# Designing a minibinder for a DUF1844 domain-containing protein

A glutamine sits just past the end of a helix in this target, a DUF1844 domain-containing protein, putting a polar amide beside a patch of leucine, alanine and valine. A 92-residue helical minibinder is modelled against that surface. Nothing here has been tested in the lab: all structures and effects on binding are computed.

The target: MAEVPPGGTLAAHVLLDAVVSQSPEAPMADNIAVLELALQRLTPDSGLPDDEIPDPGDTVAAAIVCLSWLAARLAAKSGTSLEEIVGDLREFVDSL

The starting binder: NEESEEEREERERRYYYLKEFMKNIVEKLIKKIKEKIKKAKDPKEKKRLEQALEMAEFFLKKINEAGLDNYDMTKLIVYFLFFIAYYAQVMN

Here is the predicted structure of the unmutated complex.
């Protein structure tokens, strides 16, 4: 990517914070509190300029960038191809 | 630059379909969680599945409450991705 807009950067950090903090062993209320805290950074009440607040497209783009980076690193570390990693992920998604 | 009425109507149509897409997926996953709860024999597994069901129902409520503006839809995408990640952890 040539350059990520500010909204996409913020969206990526919010998504990463939520993922790192998520715990299936924790009560639902704790998981919701973590999520709501991460989401506060996206609100107009956050005081950020409008161009730094992501829209849905920025958020999808941020997710795609994160997925691409992680998949490439996983393929490199495991000695497999990106296509194989994505194929495995597709099978997992289909099993849900 | 203010959004025209035609641009707003097109945006709302796209966002409505996105909401319906997320809703259909979540409803499908709720069915799967409920089926797995029926078969669960381990109390710890059953508790995790019941919490996943509560999380799915929480997200479904957020889908139904959300408006079709950029702010609400951005939040829904984050809620959706969070729930999918949570679901994947619980079902693994």
């Amino acid at each position: 990517m040539a350059e990520v807009p500010p909204g996409g950067t913020l969206a990526a950090h919010v998504l990463l914070d939520a993922v790192v903090s998520q715990s299936p062993e924790a009560p639902m209320a704790d998981n919701i509190a973590v999520l709501e805290l991460a989401l506060q950074r996206l609100t107009p009440d956050s005081g950020l300029p409008d161009d730094e607040i992501p829209d849905p497209g920025d958020t999808v783009a941020a997710a795609i960038v994160c997925l691409s980076w992680l998949a490439a690193r996983l393929a490199a570390k495991s000695g497999t191809s990106l296509e194989e990693i994505v194929g495995d992920l597709r099978e997992f998604v289909d099993s849900l | 630059n203010e959004e025209s009425e035609e641009e707003r109507e097109e945006r709302e149509r796209r966002y409505y379909y996105l909401k319906e897409f997320m809703k259909n997926i979540v409803e499908k996953l709720i069915k799967k969680i409920k089926e797995k709860i029926k078969k669960a024999k381990d109390p710890k597994e059953k508790k995790r599945l019941e919490q996943a069901l509560e999380m799915a129902e929480f997200f479904l409520k957020k889908i139904n409450e959300a408006g079709l503006d950029n702010y609400d839809m951005t939040k829904l995408i984050v809620y959706f991705l969070f729930f999918i990640a949570y679901y994947a952890q619980v079902m693994n």

Each variant makes substitutions in the working design, the best binder so far, and is compared with it.

## Binder helix 3 and its neighbors

Is predicted binding lower or higher after Y71→T/T74→N? Lower. In helix 3, the binder's Y71 rests on the target's T43 and P44, while T74 hydrogen-bonds to the backbone of the target's P54. The variant has no reliable modelled pose, so what replaces those contacts is unknown.

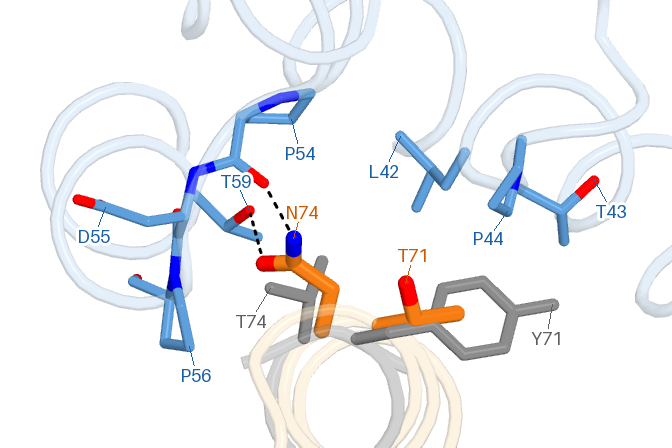
Y71→T/T74→N near the target's T43, P44 and P54, with old side chains gray, new ones orange and target residues blue. Dashes in these pictures mark polar contacts in a single prediction; the description keeps to bonds found in a majority of the models.

Does I77→G/Y79→M reduce the predicted affinity? Yes, sharply. The binder's I77 lies against the target's P56 and T59, and Y79 covers the target's L35 and L39 while hydrogen-bonding to its E36. The new pose is uncertain, but glycine gives up a side chain and tends to loosen helices, and methionine lacks tyrosine's hydroxyl.

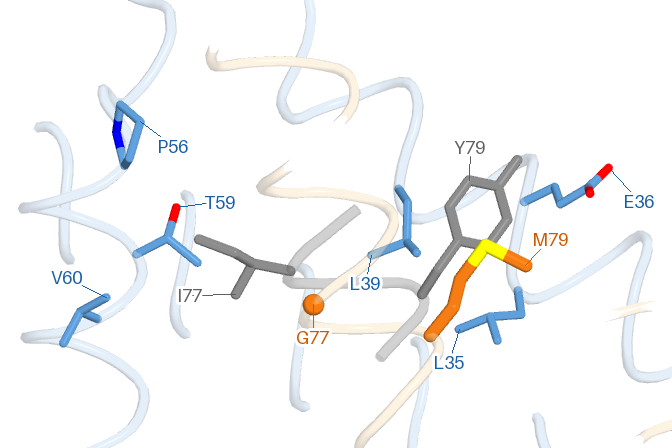
I77→G/Y79→M near the target's L35, E36, L39, P56 and T59.

Might F58→V/N92→D make a weaker binder? Much weaker, the model predicts. F58, in binder helix 2, covers the target's M28 and I32, whereas the binder's terminal N92 only grazes the target's F92. Valine may be too short for that hydrophobic patch, though no dependable pose confirms it.

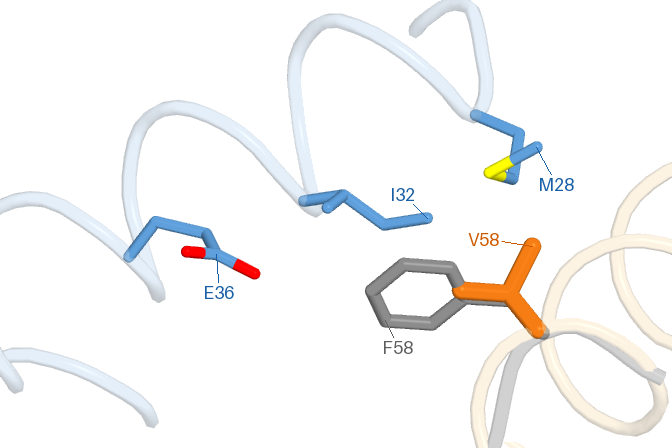
F58→V beside the target's M28, I32 and E36.

Does computed binding fall or rise with N70→D/Y87→A? It falls. The binder's N70 sits against the target's D55 and P56, and Y87 against its L96. Aspartate could repel that nearby acid and alanine removes a ring, but with the pose unresolved these remain guesses.

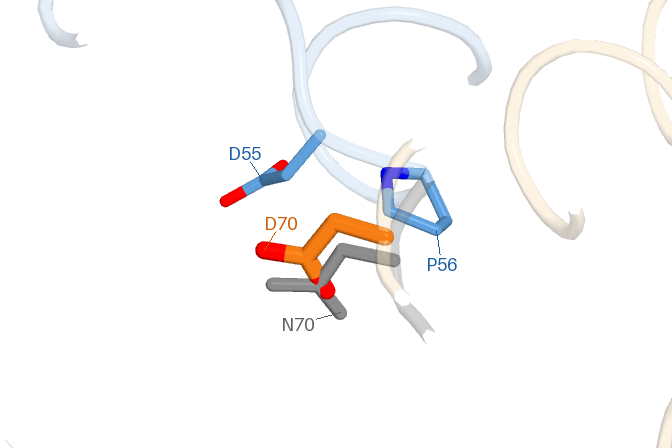
N70→D beside the target's D55 and P56.

Does F82→L/N92→D cost predicted affinity? Yes, it does. The binder's F82 nestles among the target's A18, Q22, N31 and L35, and leucine may fill that space less well. The model cannot place this variant confidently, and the terminal aspartate could also contribute. The starting binder remains the working design.

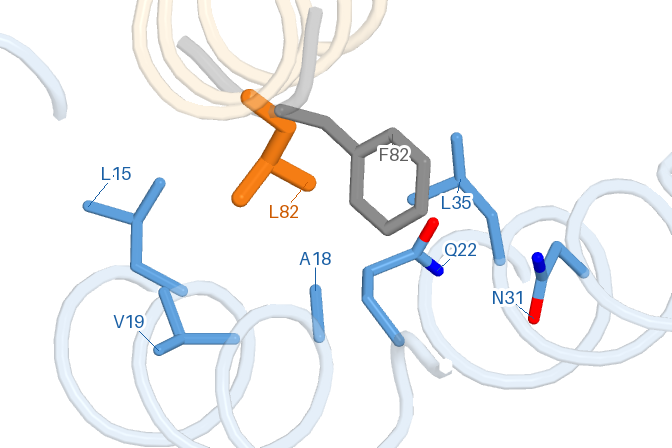
F82→L among the target's A18, Q22, N31 and L35.

## Around the target's M28 and P56

Would E54→I/Y71→T/M73→I weaken the binder? No, it is predicted to be far stronger, and becomes the working design. The binder's I54 offers the target's M28 a nonpolar partner in place of an acid, and I73 settles onto the target's P56, which methionine only brushed. T71 keeps the target's T43 but loses P44.

Elsewhere, the binder's K62 gains a salt bridge to the target's E36, while hydrogen bonds to the target's A26 and P54 backbone disappear. Better hydrophobic matching is a plausible explanation, but no substitution can take sole credit. Y71→T also appeared in an earlier losing pair, so its company evidently matters.

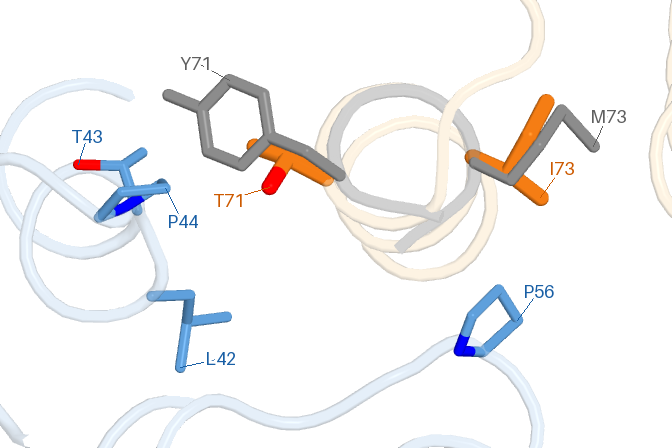
Y71→T and M73→I near the target's T43, P44 and P56.

Is modelled binding lower or higher after F58→Y/T74→V? Far lower. The binder's Y58 stays on the target's I32 and now hydrogen-bonds to its E36. V74 spreads from the target's T59 onto P54, D55 and P56, while the binder's I77 loses the target's V60. The added contacts do not explain the drop.

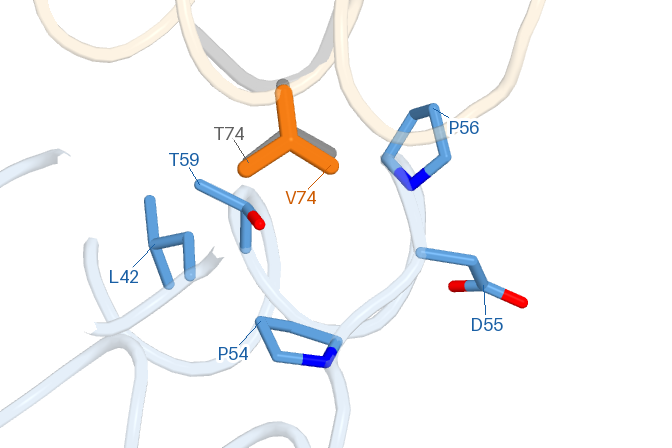
T74→V near the target's P54, D55, P56 and T59.

Does Y15→R/Y86→R reduce the predicted affinity? No, it stays about level, and the working design stands. In helix 1, the binder's R15 retains little of tyrosine's contact with the target's P56. R86 still lies on the target's M28 but loses a hydrogen bond to its Q22. Neither lost contact appears essential here.

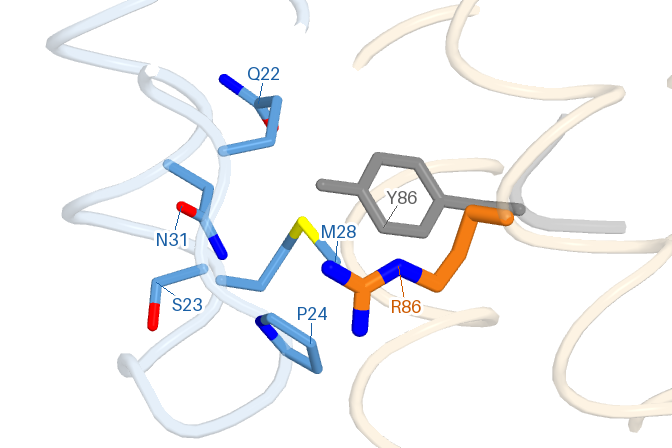
Y86→R near the target's Q22, P24 and M28.

Might K32→Q/N70→R/K75→A make a weaker binder? Yes, much weaker in the model. The binder's R70 gains a salt bridge to the target's D50 but leaves its P56, and position 32 remains marginal. A75 scarcely reaches the target's L39, where lysine's long hydrocarbon stem used to rest. That lost packing may outweigh the new charge pair.

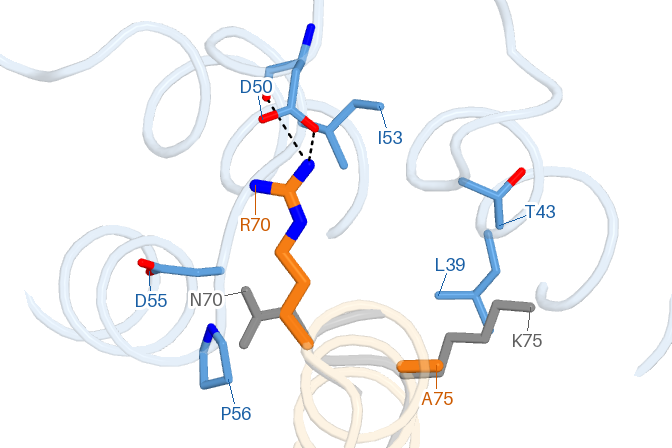
N70→R and K75→A near the target's L39, D50, D55 and P56.

Does predicted binding go down or up with M55→F/Y86→R? Neither; it is essentially the same, and the pair is not kept. The binder's F55 adds the target's L35 to methionine's contacts with M28 and I32, while R86 again loses the bond to the target's Q22. Position 55 seems to have room for a ring, without an evident benefit.

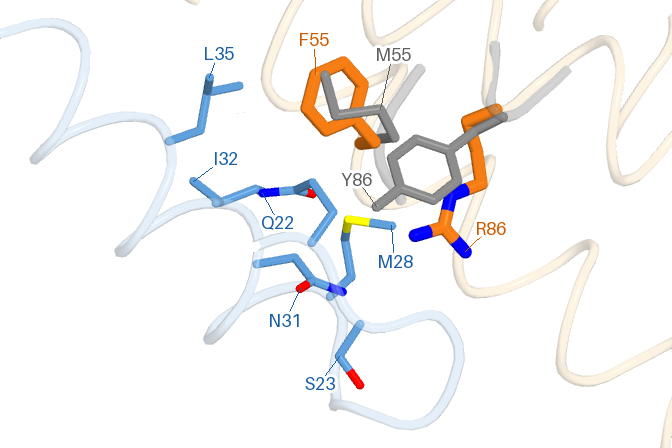
M55→F/Y86→R near the target's Q22, M28, I32 and L35.

## The target's Q22 and the surrounding surface

Does N1→S/Y86→W lower the computed affinity? No, it raises it, and both substitutions join the working design. The binder's W86 preserves the hydrogen bond to the target's Q22 and the contact with M28, and its larger ring also covers the target's S23 and P24. Since binder position 1 makes no lasting contact either way, tryptophan is the likelier cause.

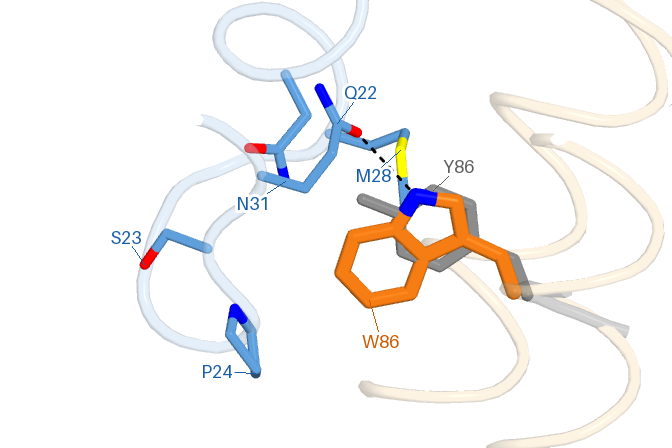
Y86→W beside the target's Q22, S23, P24 and M28.

Would K75→N/F82→G weaken the binder? Yes, the predicted loss is large. The binder's N75 still meets the target's L39, but G82 abandons the target's A18 and V19 and hardly reaches Q22 or L35. Removing the ring probably leaves a hollow in the interface, and glycine may also destabilize helix 3.

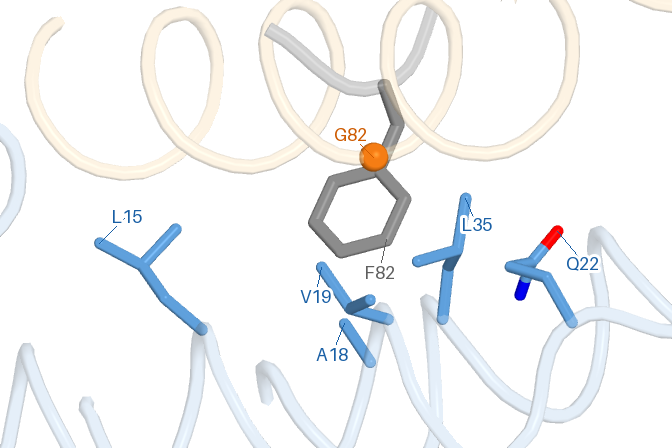
F82→G among the target's A18, V19, Q22 and L35.

Is predicted binding lower or higher after Y15→L/T74→A? Much lower. The binder's L15 only skims the target's P56, and A74 trades the target's T59 for D55 and P56. Helix 1 also loses contacts with the target's S95 and L96. Arginine at binder position 15 was tolerated in another pair, which casts some suspicion on losing the threonine.

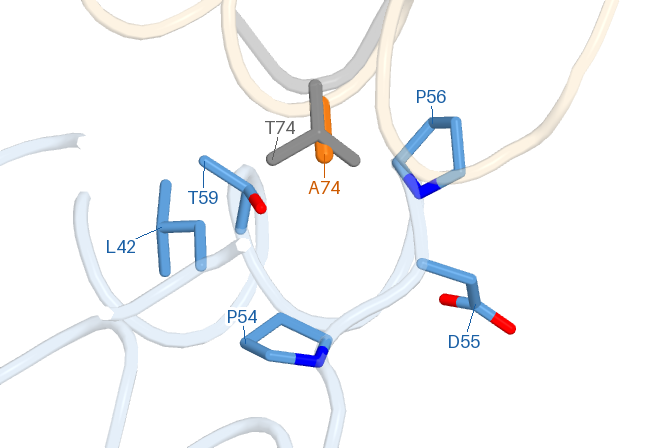
T74→A near the target's D55, P56 and T59.

Does K28→R/F58→Q/F82→W reduce the modelled affinity? Yes, greatly. The binder's R28 loses lysine's hydrogen bond to the target's L96 backbone, and Q58 lets go of the target's I32 and E36. W82 gains hydrogen bonds to the target's A18, S21 and Q22 but leaves V19. Those bonds apparently cannot make up for what is lost, though tryptophan's own effect is unknown.

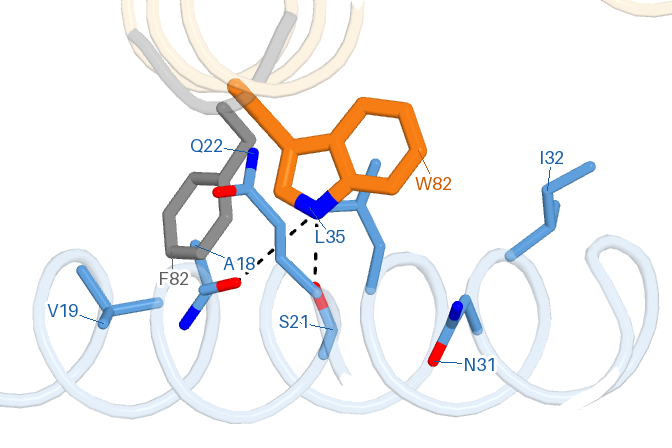
F82→W among the target's A18, V19, S21, Q22 and L35.

## From the target's C-terminus to its hydrophobic patches

Might I25→F/A52→L make a weaker binder? Stronger, in fact, by prediction, so this becomes the working design. Neither original residue held a steady contact. Now F25, in binder helix 1, reaches the target's terminal L96, and L52, in helix 2, grazes the target's M28. The added nonpolar reach may explain the gain, even though the binder's L29 slips off that same terminal leucine.

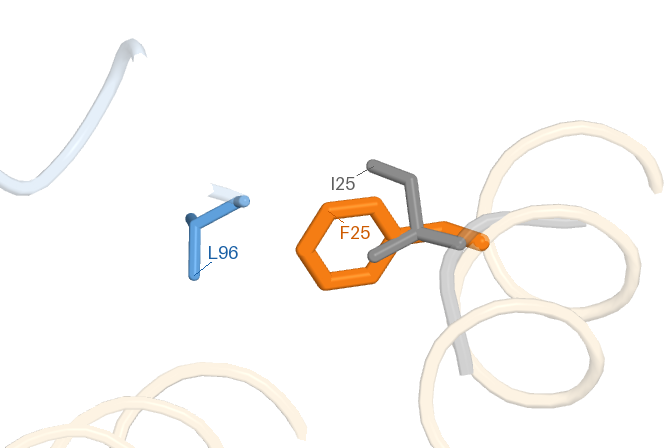
I25→F beside the target's L96.

Does computed binding fall or rise with Q51→R/L81→E? It falls steeply. The binder's R51 still rests on the target's M28, but swaps a hydrogen bond to that residue's backbone for bonds to the backbone of P24 and A26. Like the leucine it replaces, E81 only brushes the target's L15 and A63. A charge in such nonpolar surroundings could be costly, which a contact alone would not reveal.

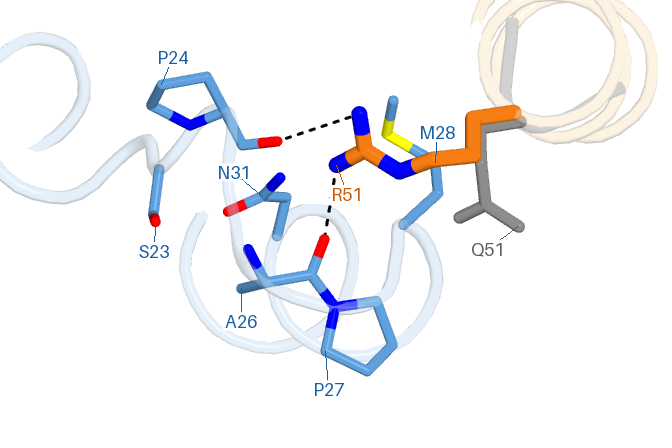
Q51→R near the target's P24, A26 and M28.

Does M55→L/T74→N/F82→I cost predicted affinity? Yes, it does. The binder's L55 and I82 touch the same target residues as their predecessors, and N74 adds hydrogen bonds to the target's P54 and T59. The binder loses a contact between its I77 and the target's V60, and another between its T71 and the target's T43. A subtly poorer fit is possible, but the contacts give no clear cause.

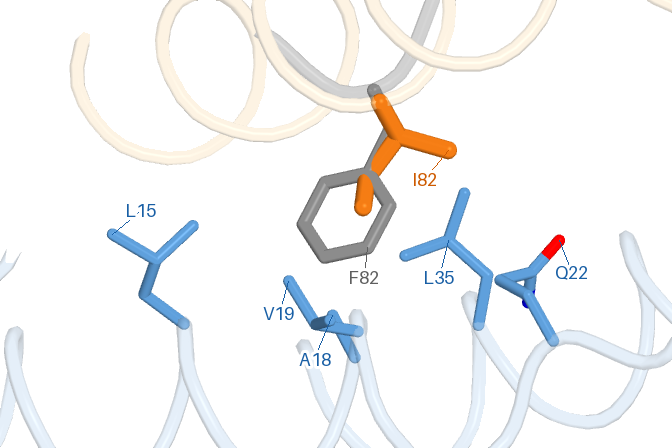
F82→I among the target's A18, V19, Q22 and L35.

Would K28→E/K75→T/W86→Y weaken the binder? Yes, it is predicted to be far weaker. The binder's E28 loses the hydrogen bond to the target's L96, perhaps repelled by the terminal carboxylate, and T75 barely reaches the target's L39. Y86 hydrogen-bonds to the target's Q22 and N31 but uncovers S23 and P24. All three positions give something up, so the blame may be shared.

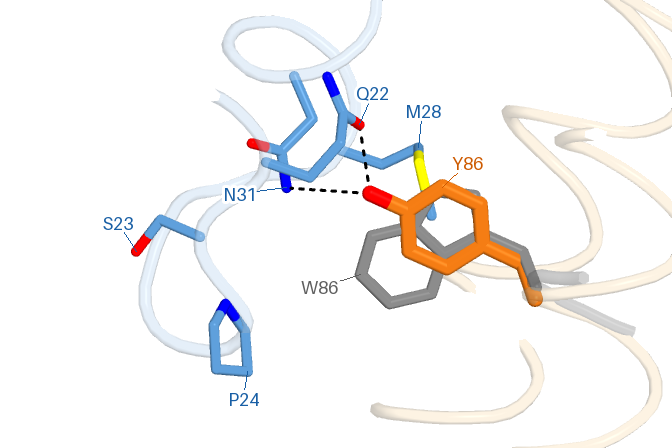
W86→Y near the target's Q22, S23, P24, M28 and N31.

## What this target wants

The best design overall carries N1→S/I25→F/A52→L/E54→I/Y71→T/M73→I/Y86→W. It has a confidently modelled interface and is predicted to bind far better than the start.

Its sequence: SEESEEEREERERRYYYLKEFMKNFVEKLIKKIKEKIKKAKDPKEKKRLEQLLIMAEFFLKKINEAGLDNTDITKLIVYFLFFIAWYAQVMN

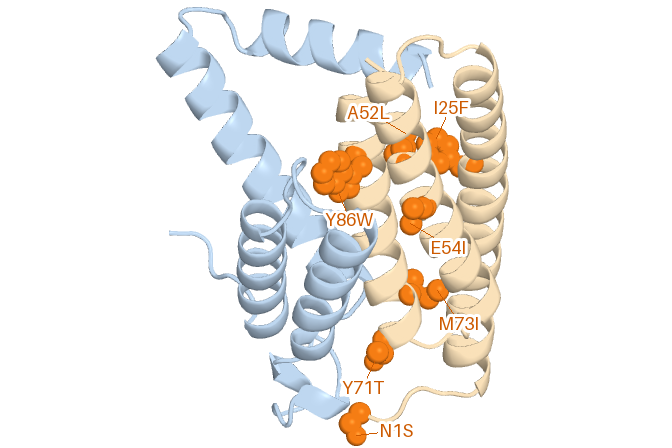
The final complex, with the target pale blue, the binder pale orange and side chains that differ from the start as orange spheres.

The predictions favor broad nonpolar coverage, led by binder helix 3, although every substitution was judged in combination. They favor phenylalanine at binder position 82 against the target's A18, V19 and L35, and tryptophan at 86 over its Q22 loop. The binder's I73 and I77 cover the target's P56, while V78, Y79 and the stem of K75 cover its L39. Threonine is the safest choice at binder position 74, since every variant replacing it fared worse.

In helix 2, the favored arrangement sets hydrophobic I54, M55 and F58 against the target's M28 and I32, with K62 pairing with the target's E36. In helix 1, it has F25 and K28 holding the target's terminal L96.

The predictions argue against glycine in helix 3, shortening the binder's K75, replacing its F58 or F82, and putting an acid at its position 28 or 81. They also caution against trading packing for polar contacts, since several variants gained hydrogen bonds or a salt bridge and still came out behind.